This site poses a mixed chemical problem. The target offered a loop rich in acidic residues and proline, with two arginines close by, and next to it a patch of nonpolar side chains. A binder had to satisfy charge, exposed backbone and greasy surface at once. The target was the cytochrome C Planctomycete-type domain-containing protein from Roseimicrobium sp. ORNL1.

Target sequence: MAPLNSYADVQALLDTFVANNNVPINLAPHRAFWKTMTYQEFITGNIPRVEDPDTGNPLKVLVVNDSKNSNLIMSLSGTPGTIFDPNTGSIGQMPPSGPFMDPADIARIADWIDRGCPNN

The binder was an antibody Fv, with a heavy chain (HC) and a light chain (LC). Each chain is numbered sequentially from its first residue, not by an antibody scheme.

Starting binder, both chains: VH: EVQLLESGGGLVQPGGSLRLSCAASGFTVGSNKMSWVRQAPGKGLEWVSAITGNGRNIYYADSVKGRFTISRDNSKNTLYLQMNSLRAEDTAVYYCVKHRKIGFGGSPGDKESWGRGTTVTVSS VL: QSVLTQPPSVSEAPGQRVTIACSGSSSNIGSKFVSWYQQLPGKAPTLLIYYTSFRPSGVSDRFSGSKSGTSASLAISGLQSEDEADYYCAARDSSLDGYVFGGGTKVTVL

The predicted pose of the binder on its target:
Amino acid sequence: MAPLNSYADVQALLDTFVANNNVPINLAPHRAFWKTMTYQEFITGNIPRVEDPDTGNPLKVLVVNDSKNSNLIMSLSGTPGTIFDPNTGSIGQMPPSGPFMDPADIARIADWIDRGCPNN
Amino acid sequence: EVQLLESGGGLVQPGGSLRLSCAASGFTVGSNKMSWVRQAPGKGLEWVSAITGNGRNIYYADSVKGRFTISRDNSKNTLYLQMNSLRAEDTAVYYCVKHRKIGFGGSPGDKESWGRGTTVTVSS
Amino acid sequence: QSVLTQPPSVSEAPGQRVTIACSGSSSNIGSKFVSWYQQLPGKAPTLLIYYTSFRPSGVSDRFSGSKSGTSASLAISGLQSEDEADYYCAARDSSLDGYVFGGGTKVTVL
């Protein structure tokens, strides 16, 4: 499985997933934020137009070098016990109606994060 | 079809207690954030309490902290509000609320739903 | 009484546009998203707007929400008799660690 080496690679993977599965991304409050955020905004910033519904706090997109605690990964995975848990979470797993992203592709994004979000 | 049916209201003296129930159908109470919202006669809405789907986050309005307890029984698909040390200002219609998931919510039927309410009257 | 302030009532003729203001503070509207609820006479409230400007499925595009600073606004265009109701704004408040509602605005169609 080829590693992701740039933000453009991550953007392409997310774009392909949305297109191939007809995800109604324009109906989500955050929309396709990876298409409009710069690299620096993506790796340091918050998901636009949303907040944690339980606490009211902003949600960072990711934590560089820490995919396990990155909201992007937890939301795509539906991590148990989090706001993204499909059974009990206030947000649930993304996309809400499924189909969910292939775990292998999620792992590619997680690896990119854990390698410091390279942008070759 | 989601339905929420509140019960347990009634007339009670100050200092008394009541337990409100909200029987849910069409979804599992543990899957969504649930709230109690009240409305005093002729007045606006007041948020009272909430519990998250996983049960880990529970919230109370300052006006009811220490007196009211929200809980649920997943096996009976029922949300509860235990109300102790009732005061005249607790007189209201109490609504059970199922919140939708915030993202692009689960199924097409995952909408915010309110019950019809149950009336609590606290009077000497 | 209410943390969020709304005018008690507004009125307009059918087909006109009406706006409802909701004034708050930096601990609520200034930093948090706003929801709007419609309560028809004798009925439970229903959600009209969430995340300040988004409509749930099934809500008419005649309803729109916005905010600026610590103030939010609900607009109803093409006012119809079935829009006669009480309208409430709501938001989280960081200082209260909870949700707050405005006092409500009665809309009358003349």
């Amino acid at each position: 499985m080829a590693p992701l080496n740039s933000y453009a690679d991550v953007q392409a993977l997310l774009d392909t997933f949305v297109a191939n599965n007809n995800v109604p991304i324009n109906l989500a409050p955050h929309r396709a934020f990876w298409k409009t955020m710069t690299y620096q905004e993506f790796i340091t910033g918050n998901i636009p137009r949303v907040e944690d519904p339980d606490t009211g706090n902003p949600l960072k997109v990711l934590v560089v070098n820490d995919s396990k605690n990155s909201n992007l990964i937890m939301s795509l995975s539906g991590t148990p016990g989090t706001i993204f848990d499909p059974n009990t979470g206030s947000i649930g797993q993304m996309p809400p109606s499924g189909p969910f992203m292939d775990p292998a592709d999620i792992a590619r994004i997680a690896d990119w994060i854990d390698r410091g979000c390279p942008n070759n | 079809e989601v339905q929420l049916l509140e019960s347990g209201g009634g007339l009670v003296q100050p200092g008394g207690s009541l337990r409100l129930s909200c029987a849910a159908s069409g979804f599992t109470v543990g899957s969504n954030k649930m709230s109690w919202v009240r409305q005093a006669p002729g007045k606006g809405l007041e948020w009272v309490s909430a519990i998250t789907g996983n049960g880990r986050n529970i919230y109370y309005a300052d006006s009811v902290k220490g007196r009211f307890t929200i809980s649920r029984d997943n096996s009976k698909n029922t949300l509860y509000l235990q109300m102790n040390s009732l005061r005249a200002e607790d007189t209201a219609v109490y609504y059970c609320v199922k919140h939708r998931k915030i993202g692009f919510g689960g199924s097409p039927g995952d909408k915010e739903s309110w019950g019809r309410g149950t009336t609590v009257t606290v009077s000497s | 009484q209410s943390v969020l302030t709304q005018p008690p009532s507004v009125s307009e003729a059918p087909g006109q546009r009406v706006t409802i203001a909701c004034s708050g503070s930096s601990s609520n509207i200034g930093s948090k998203f706003v929801s709007w609820y419609q309560q028809l006479p004798g009925k439970a409230p229903t959600l009209l707007i969430y995340y300040t400007s988004f409509r749930p499925s099934g809500v008419s595009d005649r309803f729109s929400g916005s905010k600026s600073g610590t103030s939010a606004s609900l607009a109803i265009s093409g006012l119809q008799s079935e829009d006669e109701a009480d309208y409430y704004c709501a938001a989280r408040d960081s200082s209260l660690d909870g949700y707050v509602f405005g006092g409500g605005t009665k809309v009358t169609v003349l």

Everything here was computed: a prediction model supplied the structures, and its score for the interface, not a laboratory assay, settled each outcome.

In the starting model, HC Lys33 and HC Tyr59 hydrogen-bonded to the target backbone at Pro53 and Asp54. HC Lys101 did the same at Gly89, and the backbones of HC Ile102 and target Ser90 were paired. The light chain covered Pro29, Val50 and the acidic loop. Each trial altered the best design so far, which I will call the template.

## Trial 1: HC G53S with LC R92L

HC Gly53, in CDR-H2, only grazed target Thr88. LC Arg92, in CDR-L3, lay against target Thr55. The substitutions put a small hydroxyl side chain at the first position and an uncharged, nonpolar one at the second.

The pair was expected to weaken the complex with the target, so the template stayed as it was. The model could not place either new side chain with confidence, so the contacts do not explain the result or say which substitution was responsible.

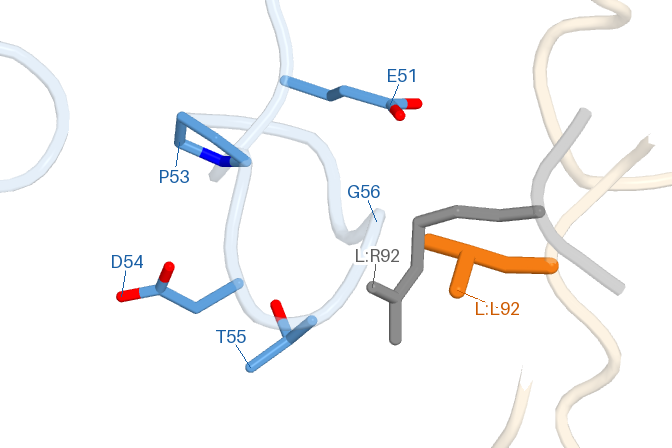
Close-up of LC R92L, with the old side chain in gray, the new one in orange and target residues including Asp54, Thr55 and Gly56 in blue. These views use one predicted model apiece and draw its polar contacts as dashes; the discussion ignores those that don't recur across predictions.

## Trial 2: HC I102W with LC F54E

HC Ile102, in CDR-H3, held its backbone pairing with target Ser90. LC Phe54, in CDR-L2, rested on target Pro29. One substitution enlarged a nonpolar side chain; the other exchanged an aromatic ring for a negative charge.

Within the binder, the paired change was predicted to increase affinity for the target, and it became the new template. LC Glu54 kept Pro29 and formed salt bridges with target Arg31 and Arg49. HC Trp102 kept the backbone pairing and reached Pro53. Opposite charges meeting at LC 54 probably helped, though the trial could not separate that from the tryptophan's effect.

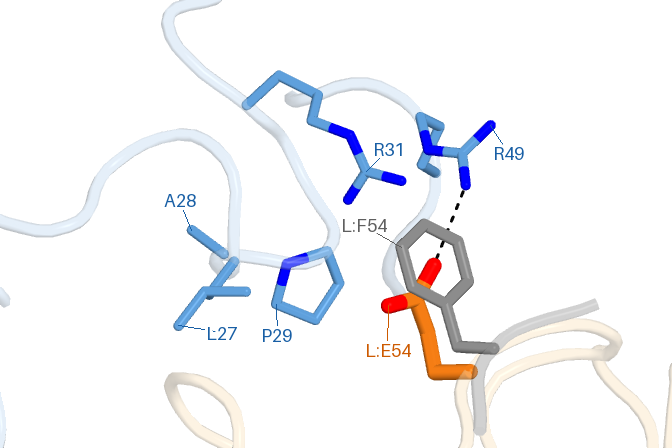
Close-up of LC F54E, with target residues Pro29, Arg31 and Arg49 among those drawn.

## Trial 3: HC S31H with LC F33L

HC Ser31, in CDR-H1, brushed target Asn87, Thr88 and Gly89. LC Phe33, in CDR-L1, covered Arg49, Val50 and Glu51. Here the heavy chain gained a larger ring, while the light chain gave one up for a smaller nonpolar side chain.

With both substitutions, the binder appeared, by prediction, to bind the target more tightly, and the pair was carried forward. HC His31 settled against Asn87. LC Leu33 let go of Arg49 but kept Val50 and Glu51, and its backbone now hydrogen-bonded to Glu51. Leucine's smaller size may have allowed that closer fit, but the gain belongs to the pair.

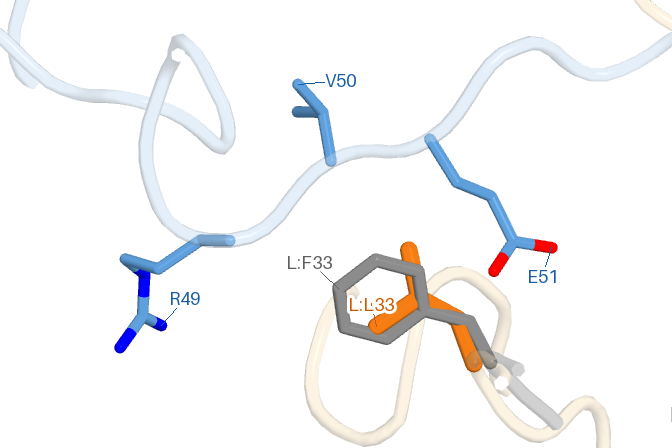
Close-up of LC F33L beside target residues Arg49, Val50 and Glu51.

## Trial 4: LC Y51R

This was a single substitution. In the template, LC Tyr51, in CDR-L2, lay across target Pro29 and Val50, and its side chain hydrogen-bonded to the backbone of Glu51. Arginine would bring length and a positive charge to a spot near an acid, but also near nonpolar neighbors.

Y51R was predicted to weaken binding by a large margin, and the template was kept. LC Arg51 retained only Pro29. HC Trp102 picked up Glu51, while LC Glu54 lost its contact with Pro29. The likely reason is that a charged, flexible chain poorly replaced an aromatic ring against Val50 and Pro29.

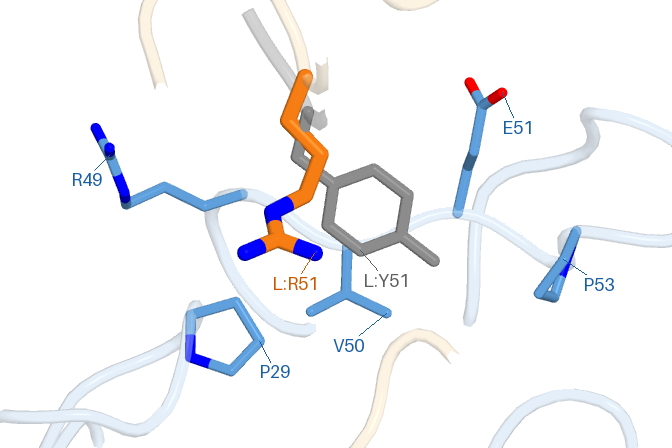
Close-up of LC Y51R, with target residues Pro29, Val50 and Glu51 among those drawn.

## Trial 5: HC G53V with LC E54Q

HC Gly53 still did little more than graze target Thr88. LC Glu54 touched Pro29 and held its salt bridges to Arg31 and Arg49. Valine added a branched side chain at the glycine; glutamine kept nearly the size of glutamate but removed its charge.

The double variant showed much poorer predicted binding, and the template did not change. Neither new residue had a trustworthy placement, so no contacts can be read. Glutamine cannot form a salt bridge, which may be part of the explanation, but the valine came with it.

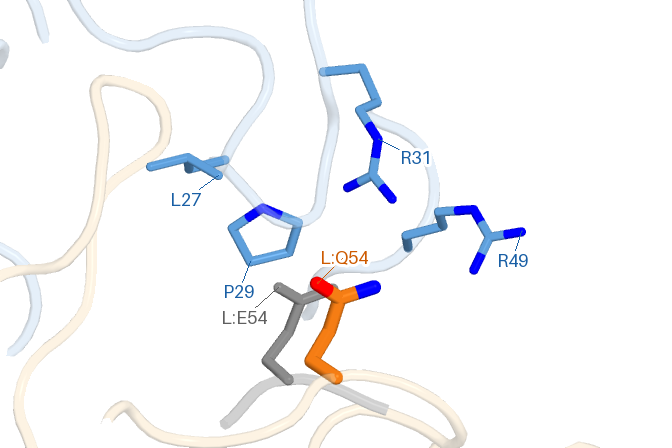
Close-up of LC E54Q, with target residues Pro29, Arg31 and Arg49 among those drawn.

## Trial 6: LC K32L with LC R92W

Both positions faced the acidic loop. The side chain of LC Lys32, in CDR-L1, hydrogen-bonded to the backbone of target Gly56. That of LC Arg92 did so to the backbone of Asp54 and Thr55. Leucine and tryptophan took their places.

Together, K32L and R92W were expected to weaken the complex with the target severely, so the template stood. The model gave no reliable position for either replacement. Still, each substitution removed a positive charge beside an acidic stretch of the target, and that is a reasonable suspect. How the loss divided between them is unknown.

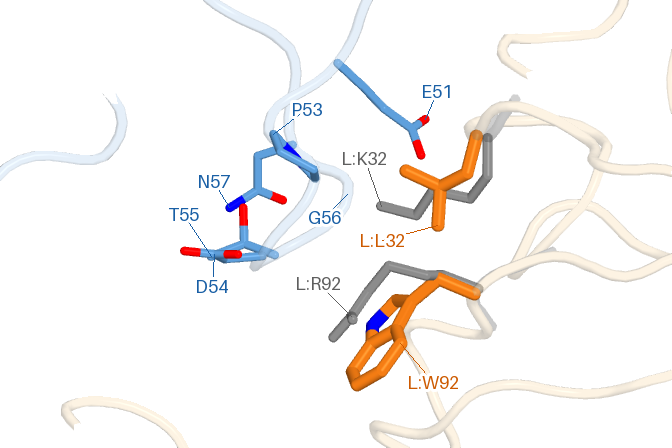
Close-up of LC R92W and LC K32L, the variant laid onto the earlier design's pose, with target residues Asp54, Thr55 and Gly56 among those drawn.

## Trial 7: LC L33P with LC Y51L

LC Leu33 touched target Val50 and Glu51 and made its backbone hydrogen bond to Glu51. LC Tyr51 still covered Pro29 and Val50 and reached the Glu51 backbone. Both replacements were nonpolar, but proline is rigid and leucine has no ring.

Within the binder, this paired change was predicted to decrease affinity for the target, and it was not carried forward. LC Pro33 kept only Glu51, and LC Leu51 only Pro29. LC Ser53 lost a hydrogen bond to Arg49. LC Lys32 gained a salt bridge with Glu51, and LC Arg92 a contact with Gly56. The thinner coverage of Val50 probably mattered, but the two substitutions cannot be untangled.

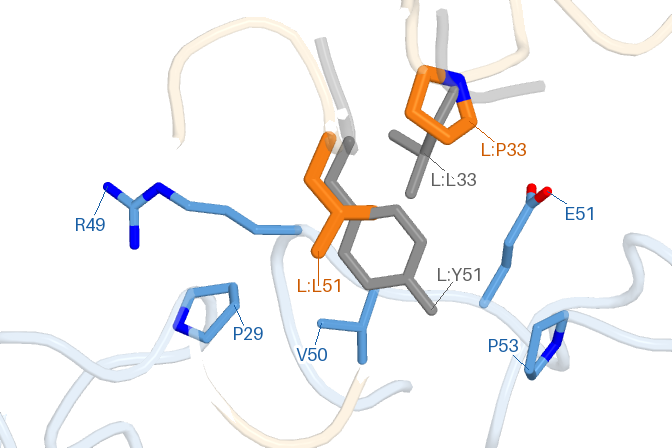
Close-up of LC Y51L and LC L33P, with target residues Pro29, Val50 and Glu51 among those drawn.

## Trial 8: HC W102I with HC G103F

By now HC Trp102 lay against target His30, Val50, Ile91 and Met94, with its backbone paired to Ser90. HC Gly103, its neighbor in CDR-H3, just skimmed Pro29 and Pro96. The trial returned position 102 to isoleucine and moved the aromatic bulk one residue along.

With this pair, the binder appeared, by prediction, to bind the target more tightly, and both substitutions joined the template. HC Ile102 touched Pro53 and kept the backbone pairing, while HC Phe103 met Ile91 and Pro96. The unchanged HC Phe104 gained Val50, Phe84 and Ile91. More nonpolar surface meeting a nonpolar patch is the likely reason, credited to the pair.

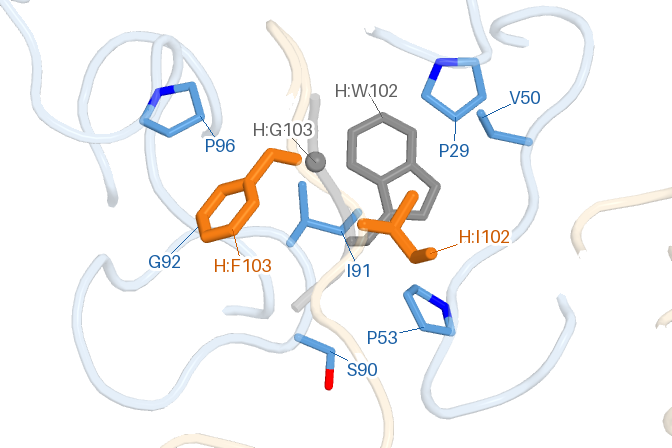
Close-up of HC W102I and HC G103F, with target residues Pro53, Ser90, Ile91 and Pro96 among those drawn.

## Trial 9: HC F103Q with LC S31G

HC Phe103 was in contact with target Ile91 and Pro96. LC Ser31, in CDR-L1, only brushed Glu51. The substitutions made the first position polar and stripped the second of its side chain.

F103Q with S31G was predicted to weaken binding, and the template remained. HC Gln103 held on to Pro96 but lost Ile91, and LC Gly31 made no lasting contact. HC Tyr59 also lost its hydrogen bond to the Asp54 backbone. A polar side chain probably suited this nonpolar surface less well than phenylalanine, though the glycine may have contributed.

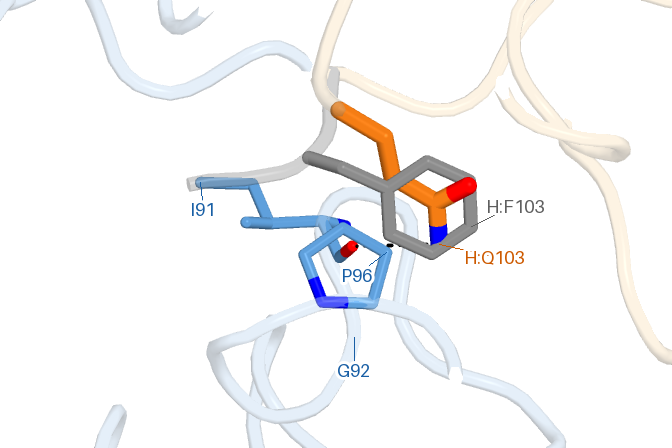
Close-up of HC F103Q beside target residues Ile91, Gly92 and Pro96.

## Trial 10: HC I102D with LC L33I

HC Ile102 touched target Pro53 and kept its backbone pairing with Ser90. LC Leu33 held Val50 and Glu51. Aspartate brought a negative charge to the heavy chain; isoleucine merely moved the branch point of a nonpolar side chain.

The double variant showed far poorer predicted binding and was set aside. HC Asp102 kept the backbone pairing but touched Ile91 instead of Pro53, and HC Phe104 lost Ile47 and Ser75. LC Ile33 kept its backbone hydrogen bond but lost Val50, and LC Tyr51 lost its bond to the Glu51 backbone. A charge placed among nonpolar residues is the likelier cause, but not an isolated one.

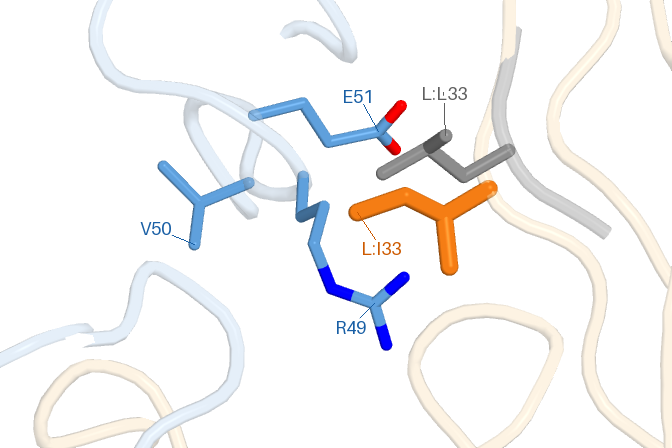
Close-up of LC L33I beside target residues Arg49, Val50 and Glu51.

## Trial 11: HC T52N

HC Thr52, in CDR-H2, lay against target Asp54 without hydrogen-bonding to it. Asparagine, substituted alone, offered an amide at the same place.

T52N was expected to strengthen the complex with the target, and it entered the template. HC Asn52 kept the contact and added a hydrogen bond to Asp54. Nearby, HC Asn54 touched Thr88 and HC Asn57 touched Asp54, while HC Tyr59 gave up its hydrogen bond to the Asp54 backbone. The amide's polarity, well matched to an acidic partner, probably accounts for the gain.

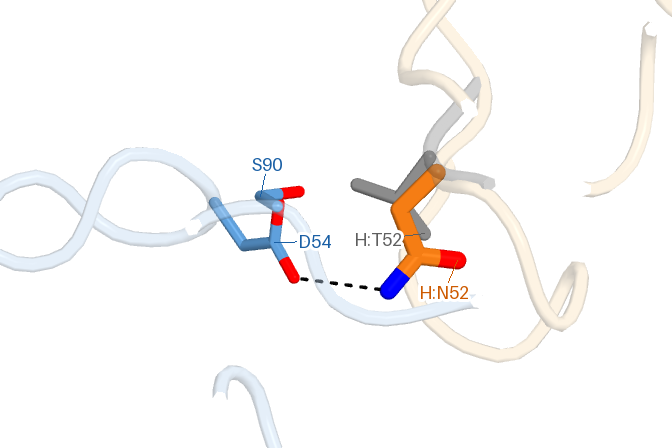
Close-up of HC T52N beside target residues Asp54 and Ser90.

## Trial 12: LC Y99W

LC Tyr99, in CDR-L3, skirted target Pro53 and Asp54 without settling on either. Tryptophan, again a lone substitution, kept the aromatic character and added size.

Within the binder, the Y99W change was predicted to increase affinity for the target, and it was carried forward. LC Trp99 rested firmly on Asp54, and HC Tyr59 recovered its hydrogen bond to that residue's backbone. In exchange, HC Asn57 lost Asp54 and LC Arg92 lost its hydrogen bond there. The larger aromatic surface probably made the difference.

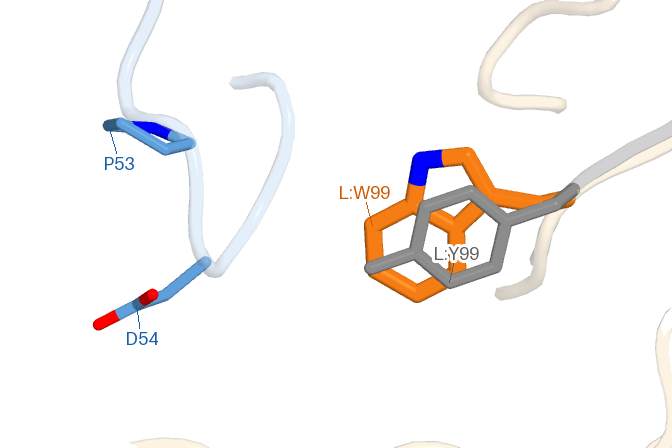
Close-up of LC Y99W beside target residues Pro53 and Asp54.

## Trial 13: LC Y51F

LC Tyr51 now touched target Pro29, Val50 and Glu51, and still hydrogen-bonded to the Glu51 backbone. Phenylalanine kept the ring and removed only the hydroxyl, a clean test of what that group contributed.

With Y51F, the binder appeared, by prediction, to bind the target about as tightly, so the template kept its tyrosine. LC Phe51 held all three contacts and lost the hydrogen bond. The inference is that the ring did most of the work here and the hydroxyl added little.

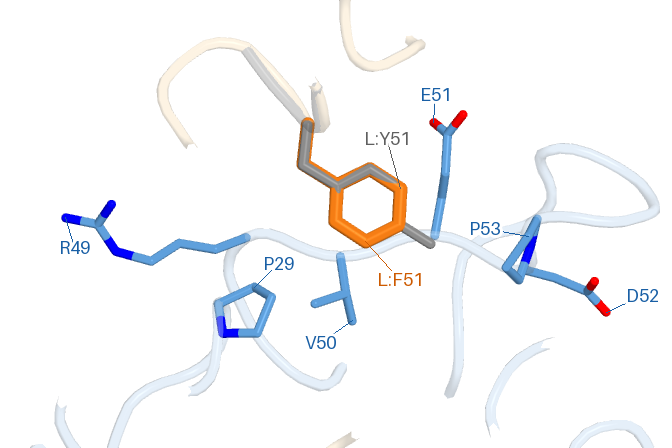
Close-up of LC Y51F, with target residues Pro29, Val50 and Glu51 among those drawn.

## Trial 14: HC G106S with LC E54F

HC Gly106, in CDR-H3, lightly touched target Pro24, Leu27, Ala28 and Pro96. LC Glu54 held Pro29 and its salt bridges with Arg31 and Arg49. Serine added a small polar group, and phenylalanine restored the ring that LC 54 had at the start.

G106S with E54F was predicted to weaken binding, and the template was retained. LC Phe54 touched Leu27 and Pro29 but had no charge to offer the arginines, a probable cost. HC Ser106 found no stable contact, although HC Phe103 gained Ile91. The serine's share is unresolved.

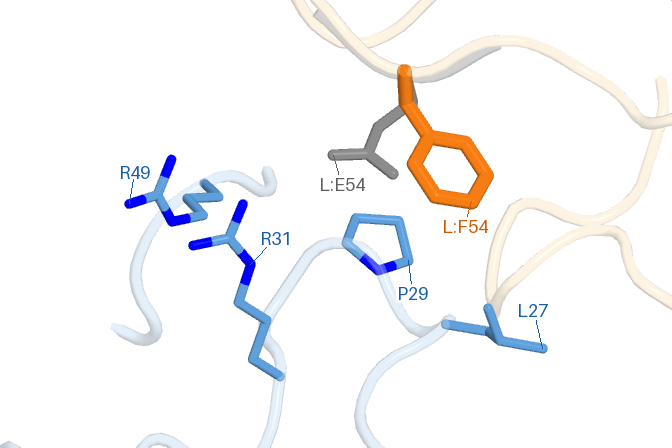
Close-up of LC E54F beside target residues Leu27, Pro29, Arg31 and Arg49.

## The overall best

The template that came out of trial 12 was the overall best, predicted to bind far better than the start. It carried HC S31H, T52N and G103F, and LC F33L, F54E and Y99W; HC 102 was isoleucine again.

Final binder, both chains: VH: EVQLLESGGGLVQPGGSLRLSCAASGFTVGHNKMSWVRQAPGKGLEWVSAINGNGRNIYYADSVKGRFTISRDNSKNTLYLQMNSLRAEDTAVYYCVKHRKIFFGGSPGDKESWGRGTTVTVSS VL: QSVLTQPPSVSEAPGQRVTIACSGSSSNIGSKLVSWYQQLPGKAPTLLIYYTSERPSGVSDRFSGSKSGTSASLAISGLQSEDEADYYCAARDSSLDGWVFGGGTKVTVL

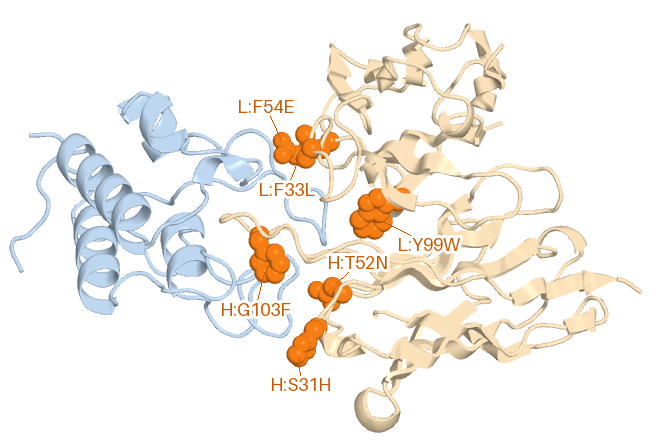
The whole final complex, with the target in pale blue, the binder in pale orange and the side chains that differ from the start as orange spheres.

## What this target wants from a binder

The clearest lessons come from substitutions tried alone. The predictions favored asparagine at HC 52 and tryptophan at LC 99, both meeting Asp54. At LC 51 they favored an aromatic ring over Pro29 and Val50: tyrosine and phenylalanine were equivalent, and arginine was much worse.

Other lessons rest on paired trials and are less certain. LC 54 seemed to want a negative charge for Arg31 and Arg49, since glutamate did better than phenylalanine or glutamine. LC 32 and LC 92 seemed to want their positive charges beside the acidic loop. LC 33 did best as leucine, against phenylalanine, proline and isoleucine. Histidine at HC 31 came with a gain, but a shared one.

In CDR-H3, the predictions favored nonpolar side chains: isoleucine or tryptophan at HC 102 rather than aspartate, and phenylalanine at HC 103 rather than glycine or glutamine. HC Phe104, never varied, covered much of the nonpolar patch. HC Lys33, Tyr59 and Lys101, also never varied, reached the target backbone and are sensible to keep.

What to avoid, on this evidence, is a charge facing the nonpolar patch, the loss of charge opposite the arginines or the acidic loop, and added side chains at HC Gly53, where serine and valine both featured in losing pairs.